# Fitting a nanobody to a bacteriocin immunity protein

An isoleucine on a helix of the target, a bacteriocin immunity protein from Lactobacillaceae, sits among hydrophobic side chains of the starting nanobody. All structures and changes in binding here are computed, not measured.

Target: MTFKKPDADWLHDSLSELLSNNIISDTEKSIFVSAKKALEKTKNDRSVVSLLKSQLTPLAINQKLTAVSVQFFNELSQRYIGPTGIGGRDVLFNI

Starting nanobody: QVQLVESGGGLVQAGGSLRLSCAASGSTFFIVLFGWYRQAPGKQRELVAAIDDDYFYFYADSVKGRFTLSRDNAKNTVYLQMNSLKPEDTAVYYCNVFGQPQYWGQGTQVTVSS

Predicted starting complex, target first:
Amino acid sequence: MTFKKPDADWLHDSLSELLSNNIISDTEKSIFVSAKKALEKTKNDRSVVSLLKSQLTPLAINQKLTAVSVQFFNELSQRYIGPTGIGGRDVLFNI
Amino acid sequence: QVQLVESGGGLVQAGGSLRLSCAASGSTFFIVLFGWYRQAPGKQRELVAAIDDDYFYFYADSVKGRFTLSRDNAKNTVYLQMNSLKPEDTAVYYCNVFGQPQYWGQGTQVTVSS
Repeated sequence: MTFKKPDADWLHDSLSELLSNNIISDTEKSIFVSAKKALEKTKNDRSVVSLLKSQLTPLAINQKLTAVSVQFFNELSQRYIGPTGIGGRDVLFNI
Repeated sequence: QVQLVESGGGLVQAGGSLRLSCAASGSTFFIVLFGWYRQAPGKQRELVAAIDDDYFYFYADSVKGRFTLSRDNAKNTVYLQMNSLKPEDTAVYYCNVFGQPQYWGQGTQVTVSS
């Protein structure tokens, strides 16, 4: 499935790979299944990322993410800086 | 490699205020998720507050309404404003940067006297 946007294609491919890897928790699996379904249905990668961040951040701060999910969370956050994932930070920074 | 330096701790009377800072330095990606943890003598380290790159805030129930997080991304620094301090807030406070690897500061002592 192709969204003609590099980050959206990355997101779809990454969610598919995480779900096929089988080294994730049941909580992580539920989150990623829902995110993949939402991405395929709505094609709105920014809204899916906003939800993913909101669901994964509590797991991160409680040390409950598996290693592959930590890697995914780090990459997701670098590609989608801020609440909308828009380049308000391509600036500083915006950050 | 990231280094974290906490500052702003000290001795304060109950009801007083302190502002902790944690400055991150070194070569790194954009720092997404900062956390503050504390450890009192004889207790396990506990999460106090956390902030991410889209201004998500988490506060432990014991500090809600008294502690406020903020971040300055230009300086790679996170701040913890601690108001209405209580003796039970006495602990070493540690800054954390979430990731793989995770990074921890050396800690800063906060002592609240009655």

Numbering is sequential along each chain, and every swap is in the binder.

## Variant 1

Problem: What does glycine 99 to alanine do in CDR3?

Solution: Predicted affinity increases, and the swap stays. Glycine grazes target Val70 and Asn74, alanine only Asn74, so the benefit may come from a stiffer loop.

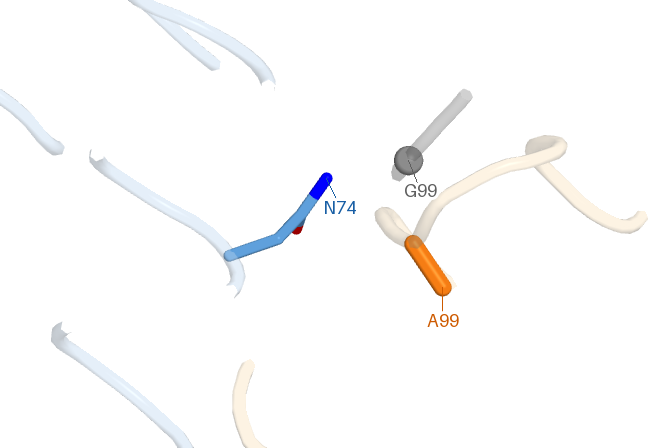
Glycine 99 to alanine near target Asn74, with old side chains gray, new orange and target residues blue. These views use one predicted model apiece and draw its polar contacts as dashes; the discussion ignores those that don't recur across predictions.

## Variant 2

Problem: How does neighboring glutamine 100 to threonine fare?

Solution: It ranks better and is kept. Packing against target Val70 and Gln71 gives way to a hydrogen bond with Asn74, whose amide may suit a short polar partner.

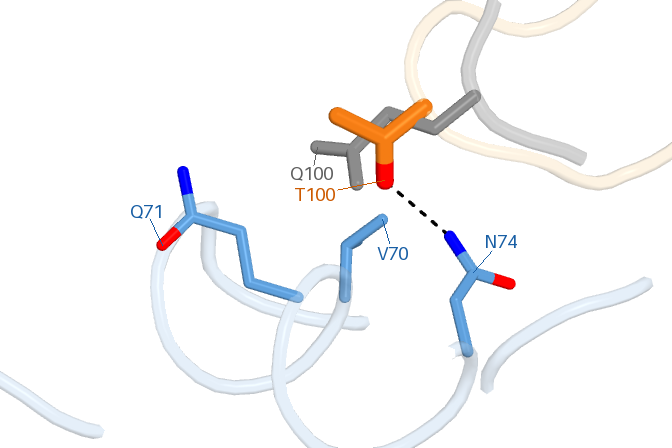
Glutamine 100 to threonine beside target Val70, Gln71 and Asn74.

## Variant 3

Problem: What follows from phenylalanine 98 to histidine in CDR3?

Solution: Predicted affinity decreases, so phenylalanine stays. Histidine keeps target Ala60 and reaches Ile61 but leaves Val70 and Phe73, a hydrophobic patch that probably disfavors polar rings.

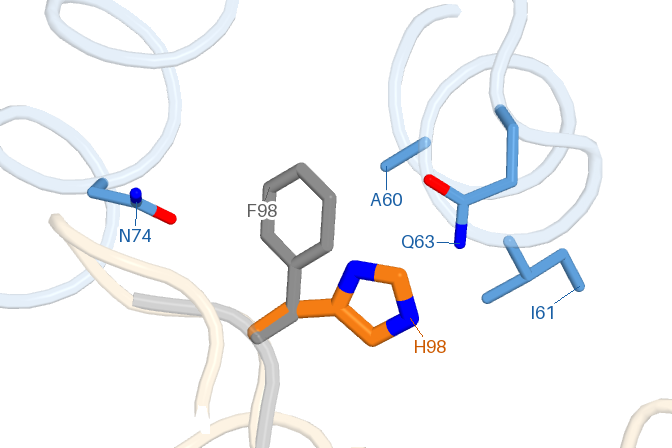
Phenylalanine 98 to histidine near target Ala60 and Ile61.

## Variant 4

Problem: What about glutamine 102 to phenylalanine, also in CDR3?

Solution: It ranks far worse and is dropped. The ring meets target Val70 but cannot replace glutamine's hydrogen bond to target Gln63, a likely source of the penalty.

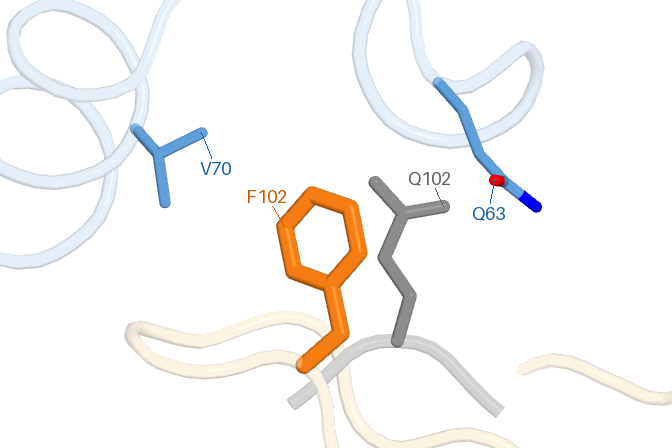
Glutamine 102 to phenylalanine with target Gln63 and Val70.

## Variant 5

Problem: How do aspartate 53 to serine, phenylalanine 98 to valine and proline 101 to glycine combine?

Solution: They come out ahead in the prediction and carry forward. CDR2 position 53 loses its salt bridge to target Lys53, and all three new residues make only light contact. The pose shifts, binder Phe30 moves its backbone hydrogen bond from target Gln78 to Asn74, and binder Asp54 now pairs with Lys53. Reseating may explain the gain, but no single swap can be credited.

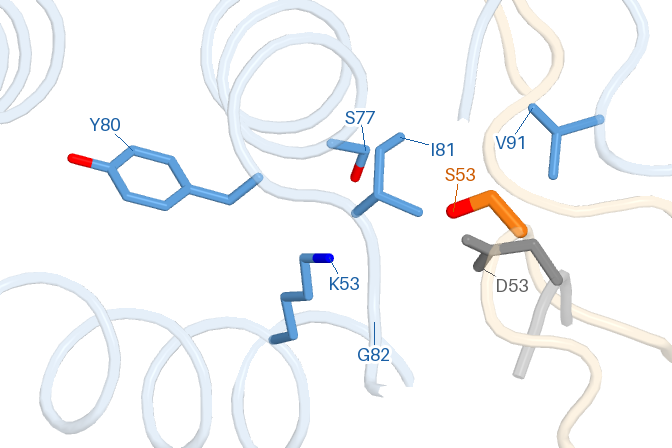
Aspartate 53 to serine near target Lys53, Ser77 and Val91.

## Variant 6

Problem: What comes of phenylalanine 29 to glutamine, isoleucine 31 to tryptophan and aspartate 54 to tryptophan?

Solution: Predicted affinity holds about level, and none is adopted. In a shifted pose, binder Trp54 spreads over target Val49, Lys53, Phe73, Leu76 and Ser77, while binder Trp31's backbone bonds to Asn74. These contacts may offset the lost salt bridge.

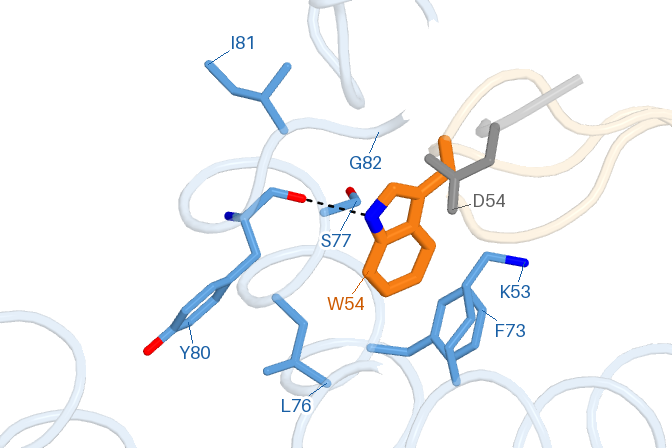
Aspartate 54 to tryptophan among target Lys53, Phe73 and Leu76.

## Variant 7

Problem: How do threonine 28 to tyrosine, aspartate 54 to arginine, threonine 100 to glycine and glycine 101 to serine fare?

Solution: They underperform badly in silico and are discarded. Arginine puts positive charge beside target Lys53, replacing the salt bridge. Repulsion may outweigh binder Tyr28's new contact with target Phe93, though no swap is isolated.

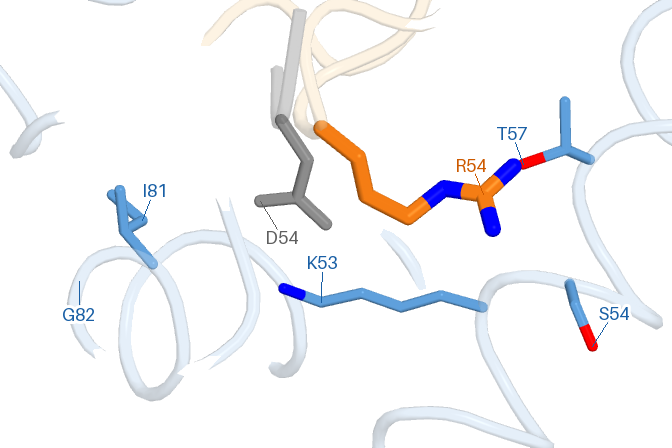
Aspartate 54 to arginine near target Lys53 and Ser54.

## Variant 8

Problem: What does phenylalanine 58 to tyrosine do in CDR2?

Solution: The ranking hardly moves, so phenylalanine remains. Either ring rests on target Thr57 and Ile61, and the hydroxyl apparently adds little.

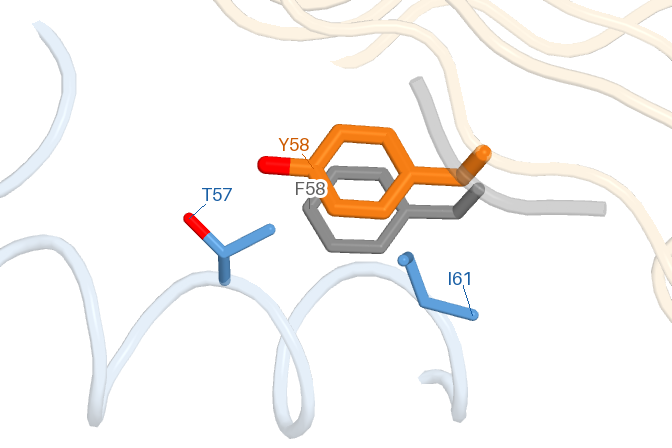
Phenylalanine 58 to tyrosine beside target Thr57 and Ile61.

## Variant 9

Problem: And phenylalanine 58 to threonine?

Solution: It roughly ties with the best design so far and is set aside. Threonine loses target Thr57 but keeps Ile61, which binder Ala50 also reaches as the pose shifts. A ring seems optional here.

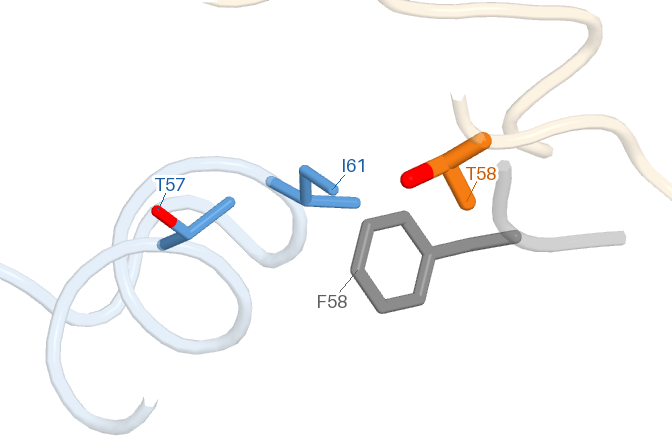
Phenylalanine 58 to threonine beside target Thr57 and Ile61.

## Variant 10

Problem: What results from phenylalanine 30 to leucine, isoleucine 31 to phenylalanine, phenylalanine 34 to lysine and aspartate 54 to glycine?

Solution: Predicted affinity decreases sharply, and all are rejected. No reliable pose emerges, so the new contacts are unknown. Glycine cannot form the salt bridge to target Lys53, and lysine at the probably inward-facing position 34 might disturb the binder's fold.

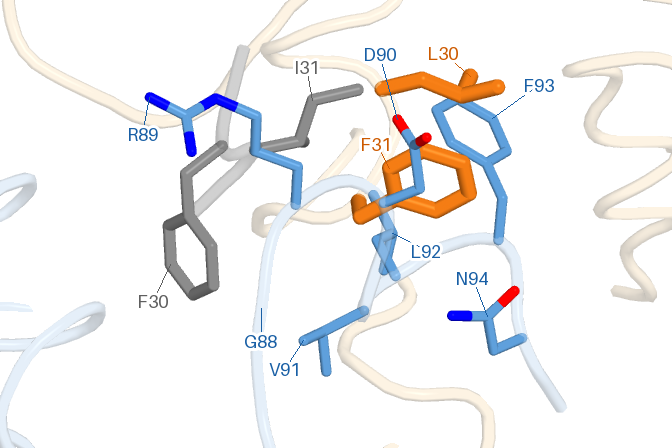
Phenylalanine 30 to leucine and isoleucine 31 to phenylalanine, overlaid on the earlier pose near target Gly88 and Phe93.

## Variant 11

Problem: How do tyrosine 55 to glycine, phenylalanine 56 to asparagine, phenylalanine 58 to tyrosine and threonine 100 to glutamine perform?

Solution: They outperform the best design so far in silico and are kept, restoring the original Gln100. Position 55 gives up target Val91, the pose shifts, and binder Tyr57 settles against target Asp90. Shedding bulky rings may help CDR2 fit this target loop, although individual contributions are unresolved.

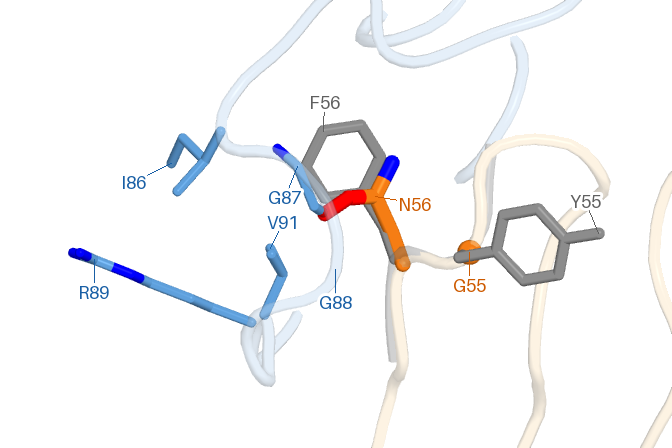
Tyrosine 55 to glycine and phenylalanine 56 to asparagine near target Gly88 and Val91.

## Variant 12

Problem: What is the effect of alanine 99 to phenylalanine?

Solution: It is predicted to destabilize the complex, so alanine stays. The backbone hydrogen bond to target Asn74 survives, but the added bulk seems to move the binder, which gains target Phe93 and Ile95 and loses Asp90.

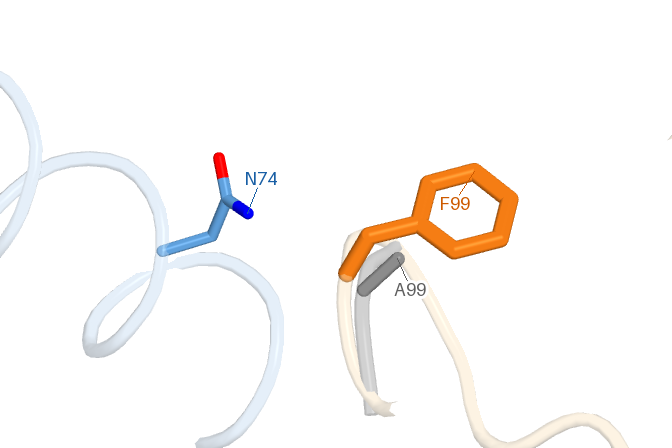
Alanine 99 to phenylalanine beside target Asn74.

## Variant 13

Problem: Where do leucine 33 to phenylalanine, tyrosine 58 to threonine and tyrosine 59 to asparagine rank?

Solution: They fall far behind in the prediction and are dropped. Position 33 loses target Ala60, position 58 disengages, and binder Tyr37 loses its hydrogen bond to target Gln63. Since Thr58 is tolerated alone in an earlier design, crowding by Phe33 is a plausible cause.

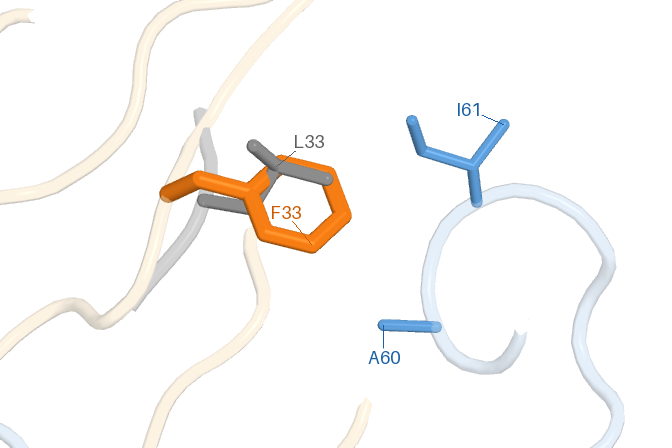
Leucine 33 to phenylalanine near target Ala60 and Ile61.

## Variant 14

Problem: What happens with phenylalanine 30 to leucine, asparagine 56 to phenylalanine, tyrosine 58 to methionine and tyrosine 59 to valine?

Solution: The variant ranks far worse and is discarded. It removes rings that lie against target Ser77 and Gln78 (from position 30) and Thr57 and Ile61 (from 58), but its pose is too uncertain to explain the loss.

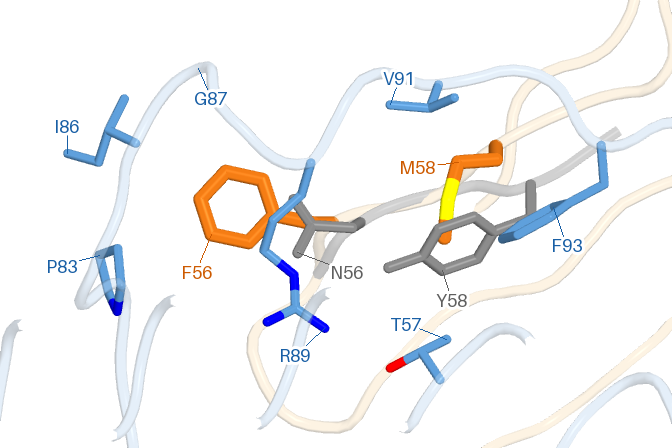
Tyrosine 58 to methionine and asparagine 56 to phenylalanine, with target Thr57, Ile86 and Val91.

## Variant 15

Problem: How do phenylalanine 30 to histidine, glycine 55 to alanine, alanine 99 to phenylalanine and glycine 101 to aspartate add up?

Solution: Predicted affinity decreases, and none is kept. Binder His30 adds hydrogen bonds to target Ser77 and Gly88, but position 99 loses its bond to target Asn74. Phe99, unfavorable alone, may account for the decline.

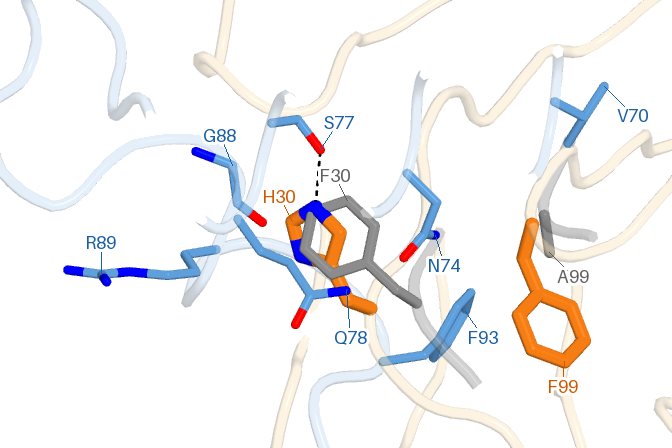
Phenylalanine 30 to histidine and alanine 99 to phenylalanine near target Asn74, Ser77 and Gly88.

## Variant 16

Problem: What about phenylalanine 30 to leucine, tyrosine 57 to aspartate, tyrosine 59 to arginine and glycine 101 to phenylalanine?

Solution: They underperform in silico and are rejected. Leucine preserves position 30's contacts, whereas position 57 leaves target Asp90. Repulsion between the aspartates is one possible explanation.

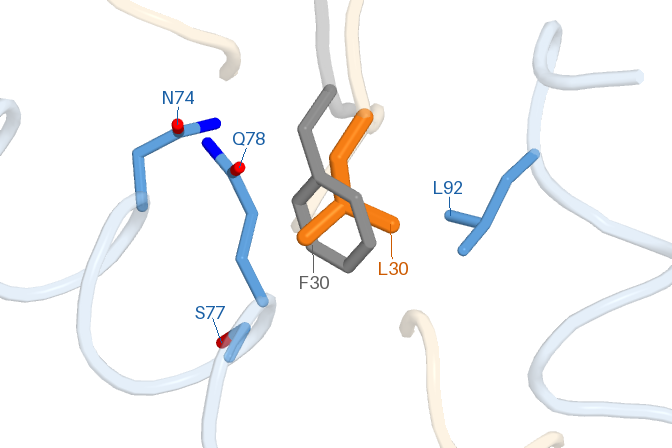
Phenylalanine 30 to leucine beside target Asn74, Ser77 and Gln78.

## Variant 17

Problem: What do valine 32 to leucine, leucine 33 to isoleucine, glycine 55 to leucine and tyrosine 58 to phenylalanine yield?

Solution: The combination ranks worse and is dropped. Position 32 loses target Asn74, binder Leu55 reaches target Ile86 and Val91, and binder Tyr57 leaves Asp90. Larger side chains may force a poorer pose.

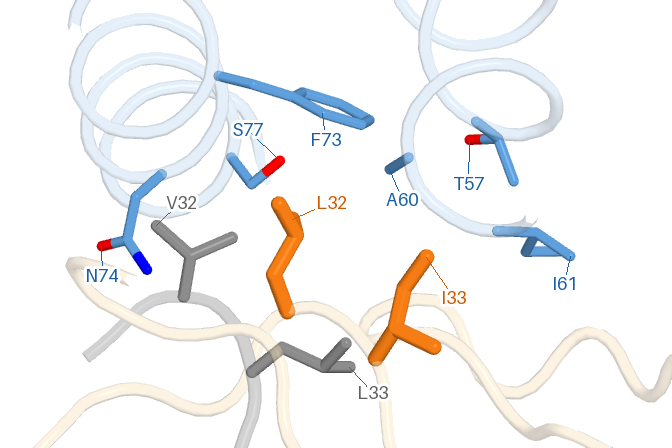
Valine 32 to leucine and leucine 33 to isoleucine near target Ile61, Phe73 and Asn74.

## Variant 18

Problem: How does valine 32 to histidine fare in CDR1?

Solution: It is predicted to destabilize the complex greatly, so valine remains. Histidine keeps target Phe73, adds Ser77 and hydrogen bonds to Asn74, yet the binder shifts and loses target Asp90. Burying a larger, polar ring probably costs more than those contacts return.

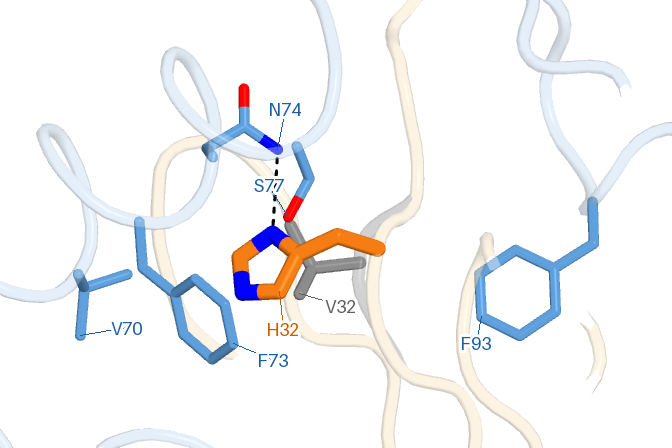
Valine 32 to histidine beside target Phe73, Asn74 and Ser77.

## What this target wants

Variant 11 is the overall best, ranking far above the start with a confidently predicted interface. It carries Ser53, Gly55, Asn56, Tyr58, Val98, Ala99 and Gly101.

Final nanobody: QVQLVESGGGLVQAGGSLRLSCAASGSTFFIVLFGWYRQAPGKQRELVAAIDSDGNYYYADSVKGRFTLSRDNAKNTVYLQMNSLKPEDTAVYYCNVVAQGQYWGQGTQVTVSS

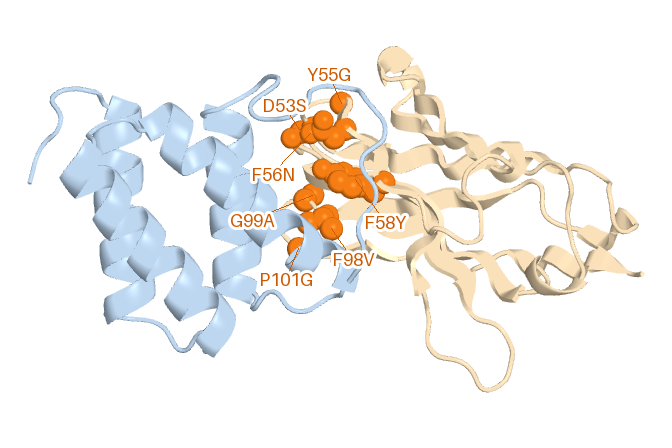
The final complex, target pale blue and binder pale orange, with side chains that differ from the start as orange spheres.

The predictions favor hydrophobic cover for target Ile61 from binder Leu33, Tyr37, Leu47 and the tolerant position 58, plus a hydrogen bond partner for target Gln63, here Tyr37. Around target Phe73 and Asn74, they favor the binder's compact Val32 and Ala99, with backbone hydrogen bonds from positions 30 and 99 to Asn74.

Less directly, combined swaps support binder Phe30 against target Ser77 and Gln78, binder Asp54 opposite target Lys53, and a small residue at 55 with binder Tyr57 against target Asp90.

The predictions disfavor histidine at binder positions 32 and 98, phenylalanine at 99 and 102, and probably positive charge at 54. Extra contacts alone do not ensure higher predicted affinity.